# A nanobody interface on a DUF4298 domain-containing protein

## The target and its site

The target is a DUF4298 domain-containing protein from Flavobacteriaceae, possibly represented here by a single domain. Its site combines helical surfaces with adjoining loops, and the binder is a 116-residue nanobody.

Target sequence: MTYIQVIIEIIKNVNSRIDEQTNLIWTKYDRASDIKSELETDIKDFENGNLEKLEKYSLYFGPTGTFQEISIPNGWGEDFILMANQFDELYEKIKAST

Starting nanobody: QVQLQESGGGLVQAGGSLRLSCAASGNISSNTIMGWYRQAPGKEREFVAGIPRGIPSYADSVKGRFTISRDNAKNTVYLQMNSLKPEDTAVYYCAAYLSSERLFYWGQGTQVTVSS

Predicted structure:
Amino acid sequence: MTYIQVIIEIIKNVNSRIDEQTNLIWTKYDRASDIKSELETDIKDFENGNLEKLEKYSLYFGPTGTFQEISIPNGWGEDFILMANQFDELYEKIKAST
Amino acid sequence: QVQLQESGGGLVQAGGSLRLSCAASGNISSNTIMGWYRQAPGKEREFVAGIPRGIPSYADSVKGRFTISRDNAKNTVYLQMNSLKPEDTAVYYCAAYLSSERLFYWGQGTQVTVSS
């Protein structure tokens, strides 16, 4: 799989953990559907080769980022760490090739 | 490096209350996410409560019964546990997440036992 294909799978994994029972109190989102819709739109764009929004995900996986603030109160913070470390590695490789 | 010291566990009858404390020392910042997890015998560790930047969050099983609070001057978090049930019996662990390191630090745990 290409670097961007692996990143897409990581973001799909995050999206799959978010549902209507997800606690979003630490984020700006009022509803799970709002963030899920954003992720699904961006995944579609990435699959079509439009990477304009990719940098946003370096912030979402970063300190105080949206994915940190979702994962920890919902009990999957340790899995988030693995995904964030993998995302950062892949993102650096994509930036180095462009 | 962070060190966490839990206290306040013990044996209590169903319907009773306990207050857990966790004092943190070391490289603690306002961005450190502190909270409580628990592990019952034969079960995986589960999230109980957290309080990043003073905004509490709770597992559904404890909402309305448990209250987390933080004293920033003492770098201490508390868990007030009311209306305790036998299913709350577990080892309770204090946790601190340092986002700059992407690491959880864990306390040694304190036993809470709720008799019926």
């Amino acid at each position: 799989m290409t670097y961007i294909q692996v990143i897409i799978e990581i973001i799909k994994n995050v999206n799959s953990r978010i549902d209507e029972q997800t606690n979003l109190i630490w984020t700006k989102y009022d509803r799970a559907s709002d963030i899920k819709s954003e992720l699904e739109t961006d995944i579609k764009d990435f699959e079509n080769g439009n990477l304009e929004k990719l940098e946003k995900y370096s912030l979402y996986f970063g300190p105080t980022g949206t994915f940190q603030e979702i994962s920890i109160p919902n009990g999957w913070g340790e899995d988030f760490i693995l995904m964030a470390n993998q995302f950062d590695e892949l993102y650096e490789k994509i930036k180095a090739s462009t | 490096q962070v060190q966490l010291q839990e206290s306040g566990g013990g044996l209590v009858q169903a319907g009773g209350s306990l207050r857990l404390s966790c004092a943190a020392s070391g490289n603690i910042s306002s961005n450190t996410i502190m909270g409580w997890y628990r592990q019952a015998p034969g079960k995986e560790r589960e999230f109980v409560a957290g309080i990043p930047r003073g905004i509490p969050s709770y597992a559904d099983s404890v909402k309305g019964r448990f209250t987390i609070s933080r004293d920033n001057a003492k770098n201490t978090v508390y868990l007030q546990m009311n209306s305790l049930k036998p299913e709350d019996t577990a080892v309770y662990y204090c946790a601190a997440y340092l986002s700059s390191e992407r690491l959880f630090y864990w306390g040694q745990g304190t036993q809470v036992t709720v008799s019926s």

Numbering runs sequentially along each chain, without an antibody scheme. The target's loops present Asn23, Ile25, Trp26, Pro63 and Pro73, while its helices present Gln68, Glu69, Ile72 and a stretch from Gly77 to Asp88.

All structures and effects on binding are computational calls, based on how a model judges the interface, and none is measured. Each variant is compared with the baseline, the best design up to that point. Mutations are always in the nanobody.

## CDR2 and CDR3 across the site

The first variant combines p.Pro52Phe in CDR2 with p.Tyr97Phe in CDR3 and is a far better predicted binder. Phe52 keeps proline's contact with target Trp26 and also reaches Glu69. Phe97 lies against target Gln68, Ile72 and Ile81 as tyrosine did, and shedding the hydroxyl may suit this largely nonpolar patch. Nanobody Asn31 now meets target Thr64, while nanobody Arg53 loses its salt bridge to Glu69. Neither mutation can be credited alone, and both enter the baseline.

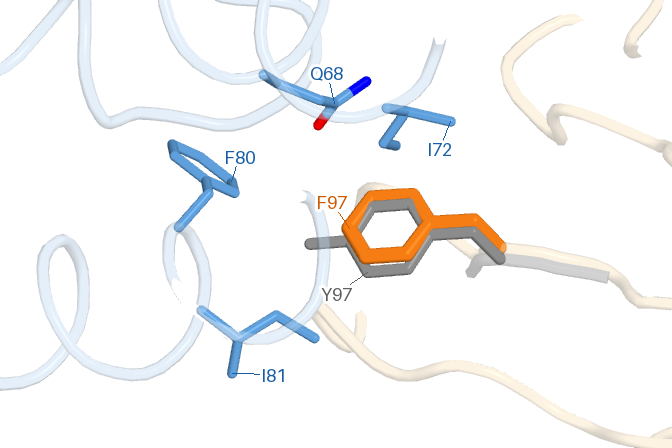
Nanobody p.Tyr97Phe beside target Gln68, Ile72, Phe80 and Ile81, with the old side chain gray, the new one orange and target residues blue. Here and below, any dashes link polar atoms that lie close in one sampled model; only those that persist from model to model count as bonds in the text.

With p.Ile55Pro in CDR2 and p.Ser99Thr in CDR3, computed binding goes down. Pro55 retains the contact with target Ile25 and the backbone hydrogen bond to Trp26, but no longer rests against Trp26. Thr99 touches target Gln68, giving up serine's hydrogen bond to it and its contact with Pro63. Either change could be responsible, and neither is kept.

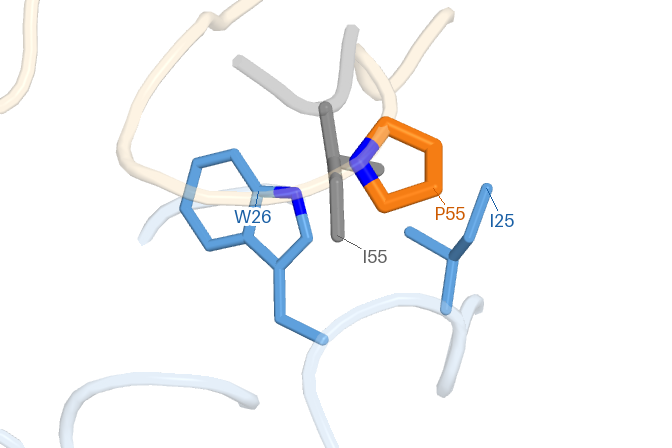
Nanobody p.Ile55Pro with target Ile25 and Trp26.

The CDR3 pair p.Phe97Gln and p.Phe104Leu brings a large predicted loss. The model cannot place this variant reliably, so its contacts are unknown. In the baseline, Phe104 covers target Gly77, Glu78 and Ile81, adjoining the patch under Phe97. Removing both rings plausibly strips away much of the hydrophobic contact.

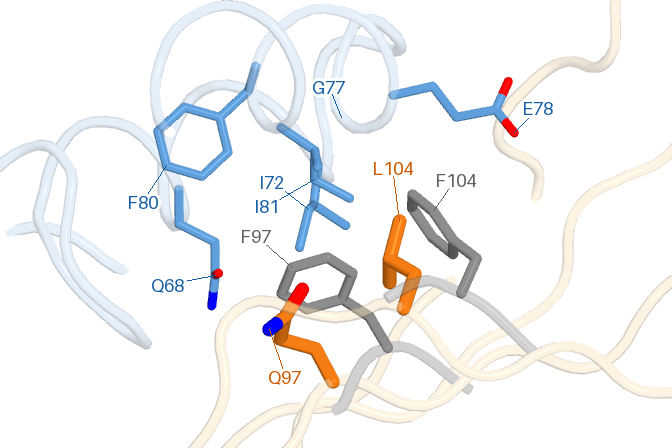
Nanobody p.Phe97Gln and p.Phe104Leu with target Gln68, Ile72, Gly77, Glu78 and Ile81.

A variant carrying p.Ile51Ser and p.Ile55His, both in CDR2, is predicted to bind worse. Position 51 only grazes target Trp26 with either residue. His55 preserves the backbone hydrogen bond to Trp26 but loses isoleucine's packing against Ile25 and Trp26, suggesting that the more polar ring fits this loop less well.

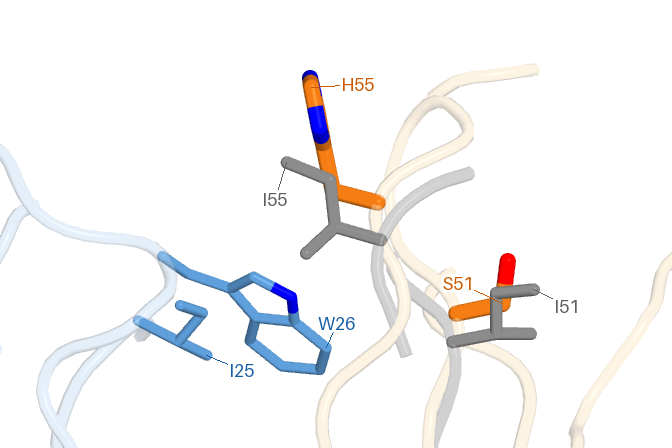
Nanobody p.Ile55His and p.Ile51Ser with target Ile25 and Trp26.

Together, p.Phe97Tyr and p.Ser99Arg in CDR3 are predicted to destabilize the complex markedly. Tyr97 adds a hydrogen bond to target Gln68. Arg99 lies along Thr64 and Gln68 and forms a salt bridge with Glu69, replacing serine's Pro63 contact and Gln68 hydrogen bond. Elsewhere, nanobody Asn31 leaves Thr64, Ile55 leaves Ile25, and Arg102 loses its hydrogen bond to the Ala84 backbone. The new polar bonds apparently fail to offset a disturbed fit.

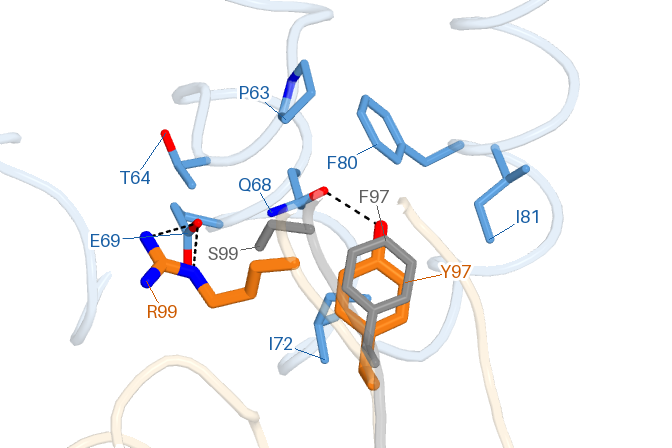
Nanobody p.Phe97Tyr and p.Ser99Arg with target Pro63, Thr64, Gln68, Glu69 and Ile72.

## CDR3 along the Ile81 helix

Combining p.Arg102His with p.Phe104Leu in CDR3 gives a far poorer predicted binder, for which no dependable arrangement emerges. Baseline Arg102 lies along target Ile81 and Ala84, hydrogen-bonds to Asn85 and the backbones of Phe61 and Ala84, and forms a salt bridge with Asp88. Histidine, shorter and mostly neutral, is unlikely to reproduce this network, though Leu104 may share the blame.

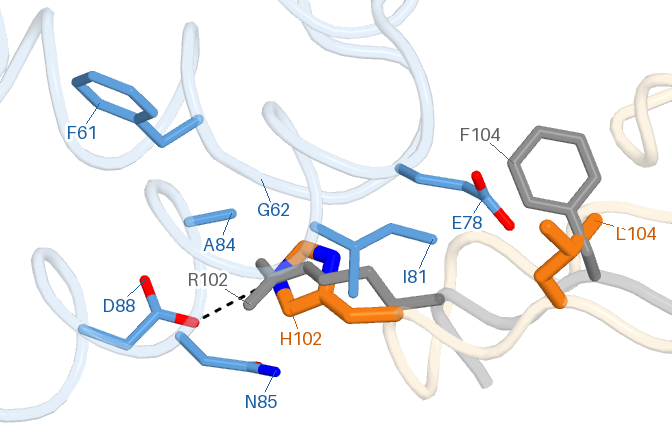
Nanobody p.Arg102His and p.Phe104Leu with target Phe61, Glu78, Ile81, Asn85 and Asp88.

Computed binding also falls sharply with p.Ile33Leu in CDR1 and p.Arg102Lys in CDR3. Again the complex is too uncertain to inspect. Baseline Ile33 touches target Trp26 and Ile72, and leucine branches differently, while lysine keeps arginine's charge without its broad hydrogen-bonding head. Seemingly conservative substitutions may therefore matter here.

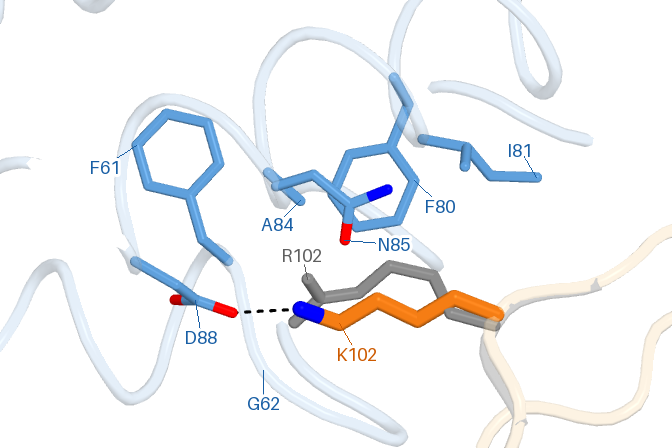
Nanobody p.Arg102Lys with target Phe61, Ile81, Ala84, Asn85 and Asp88.

The pairing of p.Tyr58Val in CDR2 with p.Phe104Leu in CDR3 is predicted to bind much worse. Valine loses only tyrosine's marginal contact with target Asn23, whereas Leu104 keeps Glu78 but leaves Gly77 and Ile81. Nanobody Tyr37 and Ser99 gain hydrogen bonds to the backbones of Ile72 and Thr64, respectively, and Phe97 reaches Phe80, but contacts with target Ile25 and Pro63 disappear. The missing ring seems the likelier cause, since glycine leaves a helix surface open for a flat side chain.

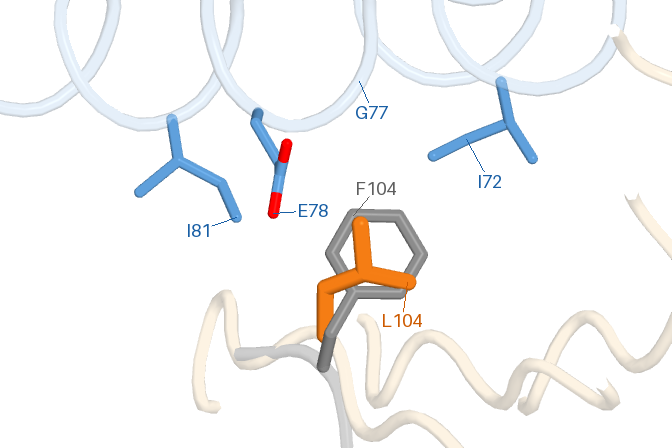
Nanobody p.Phe104Leu with target Ile72, Gly77, Glu78 and Ile81.

## Around the Trp26 loop

Introducing p.Gly50Trp and p.Ser57Trp into CDR2 causes a large predicted loss. Where glycine hardly reached target Trp26, Trp50 presses against it and Ile72. Trp57 trades serine's Asn23 hydrogen bond and Trp26 contact for packing against Asn23 and Pro73 and a hydrogen bond to the Pro73 backbone. Framework Phe47 of the nanobody loses Pro73, suggesting that the added bulk displaces existing contacts.

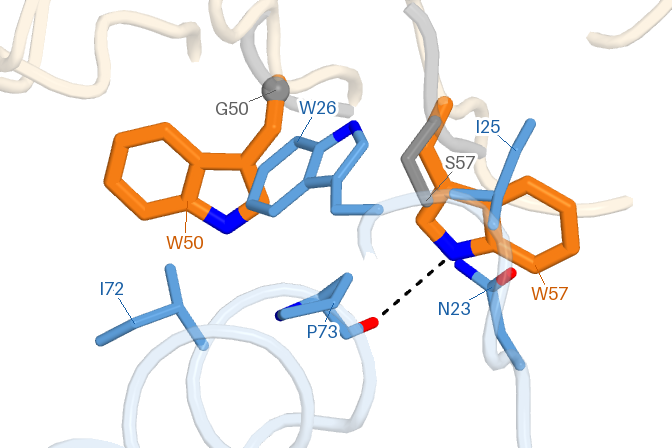
Nanobody p.Ser57Trp and p.Gly50Trp with target Asn23, Trp26, Ile72 and Pro73.

The variant with p.Ile33Leu in CDR1 and p.Ile55Leu in CDR2 is a much poorer predicted binder. Leu33 still meets target Trp26 and Ile72, and Leu55 keeps its packing and backbone hydrogen bond with Trp26. Position 55 loses Ile25, and nanobody Asn31 loses Thr64. These modest changes do not explain so large an effect, although isoleucine's shape may matter.

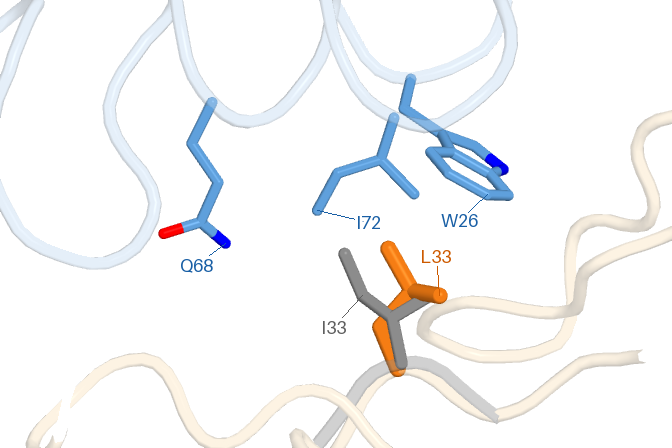
Nanobody p.Ile33Leu with target Trp26, Gln68 and Ile72.

When p.Pro56Met in CDR2 accompanies p.Phe104Leu in CDR3, computed binding drops steeply. Either residue at 56 merely brushes target Ile25 and Trp26. Leu104 again retains only Glu78, and nanobody Ile55 loses Ile25. New contacts from nanobody Tyr37, Phe97 and Trp106 to target Ile72, Phe80 and Glu78, respectively, do not compensate. The recurrence with another peripheral partner strengthens the case for a ring at 104.

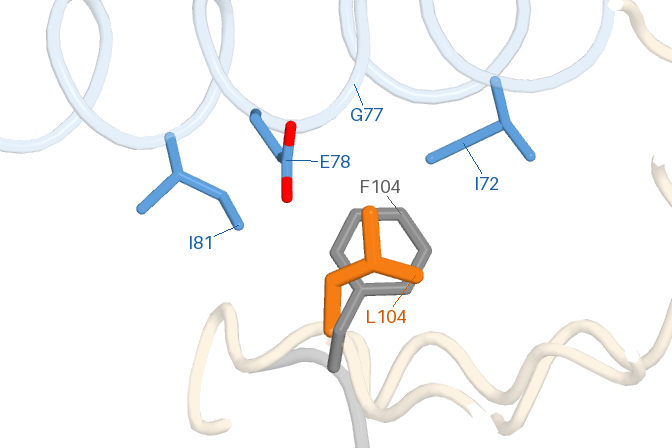
Nanobody p.Phe104Leu with target Ile72, Gly77, Glu78 and Ile81.

The combination of p.Ile28Val in CDR1 and p.Ser57Ala in CDR2 is predicted to stabilize the complex. Position 28 has no persistent target contact before or after. Ala57 stays against target Trp26 but gives up the hydrogen bond to Asn23, and nanobody Ile55 loses Ile25. A small nonpolar group may suit the tryptophan ring, though the contacts offer no clear explanation. Both mutations join the baseline.

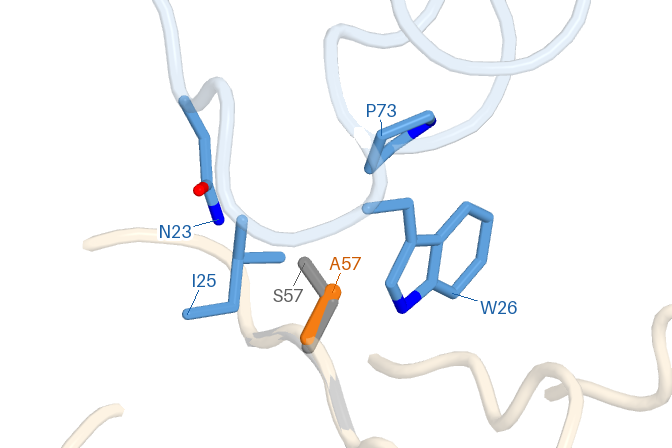
Nanobody p.Ser57Ala with target Asn23, Ile25, Trp26 and Pro73.

## The Asp88 end of the site and the CDR2 face

With p.Asn31Tyr in CDR1 and p.Arg102Lys in CDR3, the nanobody is predicted to bind far worse. Tyr31 only skims target Thr64, which asparagine contacted. Lys102 preserves the Asp88 salt bridge and packing along Ile81 and Ala84, but loses the hydrogen bonds to Phe61, Ala84 and Asn85. Nanobody Phe104 also loses a baseline contact with Ile72. Positive charge alone thus appears insufficient at 102.

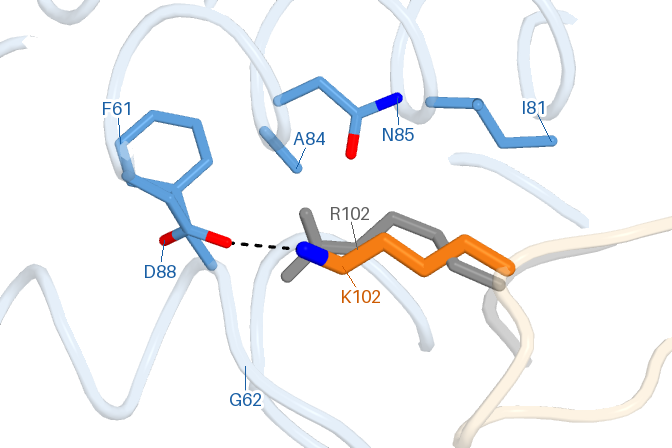
Nanobody p.Arg102Lys with target Phe61, Ile81, Ala84, Asn85 and Asp88.

The adjacent CDR2 mutations p.Gly50Gln and p.Ile51His are predicted to destabilize the complex strongly. Both original residues sat at the fringe of target Trp26. Gln50 now meets Pro73, and His51 makes no lasting contact. Nanobody Ile55 loses its backbone hydrogen bond to Trp26, Ala57 leaves that ring, and Asn31 leaves Thr64. As with tryptophan, a side chain at 50 may crowd the interface.

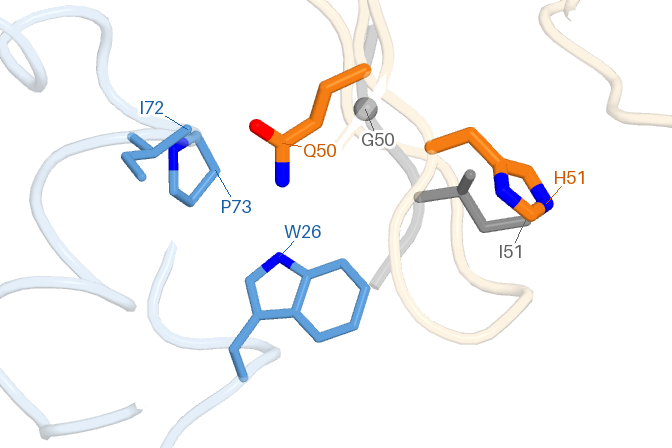
Nanobody p.Gly50Gln and p.Ile51His with target Trp26, Ile72 and Pro73.

For p.Arg102Tyr with p.Leu103Ile, both in CDR3, the result is a large predicted loss. Tyr102 hydrogen-bonds to the target's Phe61 backbone and lies against Gly62, Phe80, Ile81 and Ala84, but forfeits the bonds to Ala84, Asn85 and Asp88. Ile103 loses leucine's faint contact with Ile81, and Phe104 leaves Ile72. Wider packing seems a poor substitute for arginine's polar network.

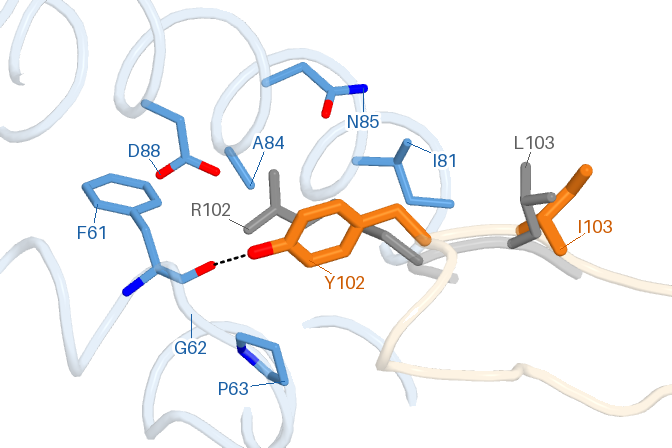
Nanobody p.Arg102Tyr and p.Leu103Ile with target Phe61, Gly62, Ile81, Asn85 and Asp88.

Computed binding goes down substantially with p.Ser99His and p.Arg102Thr in CDR3. No trustworthy model of the complex results. Histidine may be too large for serine's place beside target Pro63 and Gln68, and threonine is probably too short to span from Phe61 to Asp88.

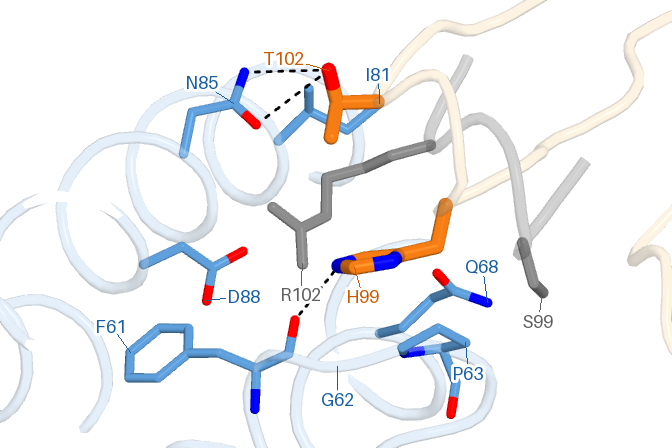
Nanobody p.Ser99His and p.Arg102Thr with target Phe61, Pro63, Gln68, Asn85 and Asp88.

Pairing p.Phe52Asn in CDR2 with p.Leu103Ala in CDR3 yields a better predicted binder. Asn52 remains against target Trp26 and hydrogen-bonds to Glu69, which phenylalanine only touched, and nanobody Arg53 regains its salt bridge to Glu69. Ala103, like leucine, scarcely reaches Ile81. Better polar partners for Glu69 plausibly outweigh the lost contacts of nanobody Asn31 with Thr64 and Phe104 with Ile72, though Ala103 could also contribute. Both mutations are carried forward.

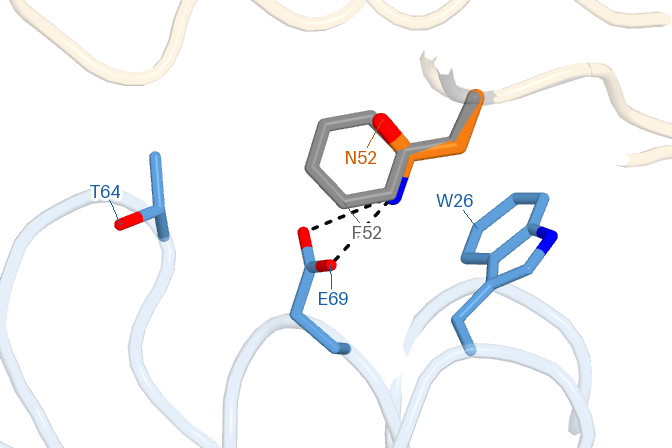
Nanobody p.Phe52Asn with target Trp26, Thr64 and Glu69.

The CDR3 variant with p.Arg102Gln and p.Phe104Tyr is predicted to bind worse. Gln102 hydrogen-bonds to the target's Phe61 and Gly62 backbones and touches Phe80, but abandons Ile81, Ala84, Asn85 and Asp88. Tyr104 covers Gly77, Glu78 and Ile81 as phenylalanine did, which points to position 102 as the probable cause. The baseline is unchanged.

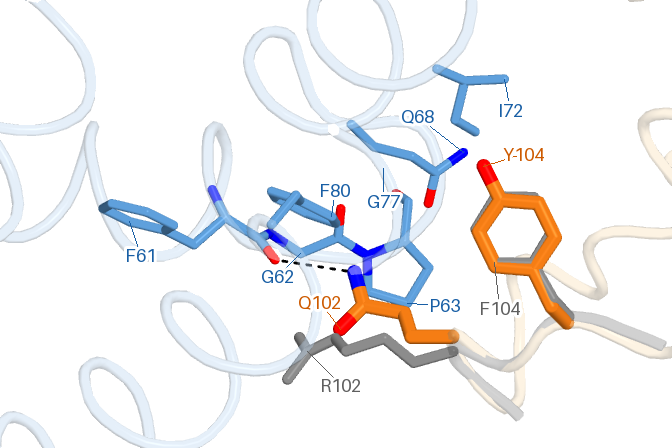
Nanobody p.Arg102Gln and p.Phe104Tyr with target Phe61, Gly62, Gly77 and Phe80.

## The resulting design

The best design carries p.Ile28Val, p.Pro52Asn, p.Ser57Ala, p.Tyr97Phe and p.Leu103Ala. It is a far better predicted binder than the starting nanobody, with a confidently modelled interface that also includes a salt bridge from framework Arg45 to target Glu78.

Final nanobody: QVQLQESGGGLVQAGGSLRLSCAASGNVSSNTIMGWYRQAPGKEREFVAGINRGIPAYADSVKGRFTISRDNAKNTVYLQMNSLKPEDTAVYYCAAFLSSERAFYWGQGTQVTVSS

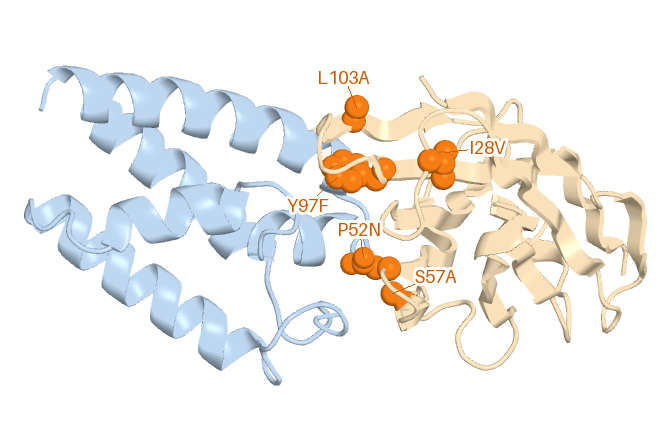
The whole final complex, with the target pale blue, the nanobody pale orange and side chains that differ from the start as orange spheres.

## What the target asks of a binder

Because mutations come in pairs, preferences at single positions remain inferences. Along the target's helices, the predictions favor Phe97 over Gln68, Ile72 and Ile81, and an aromatic ring at 104 over Gly77 and Ile81. They favor arginine at 102, whose reach, charge and hydrogen bonds link the Phe61 backbone to Asn85 and Asp88, and a small serine at 99 beside Pro63 and Gln68.

Around target Trp26, they favor isoleucine at 33 and 55, glycine at 50 and alanine at 57. Target Glu69 appears best served by the polar partners Asn52 and Arg53.

The predictions argue against replacing Arg102, even with lysine, against leucine at 104, and against bulky residues at 50, 57 or 99. Added contacts bring no computed benefit in these variants when established ones are displaced.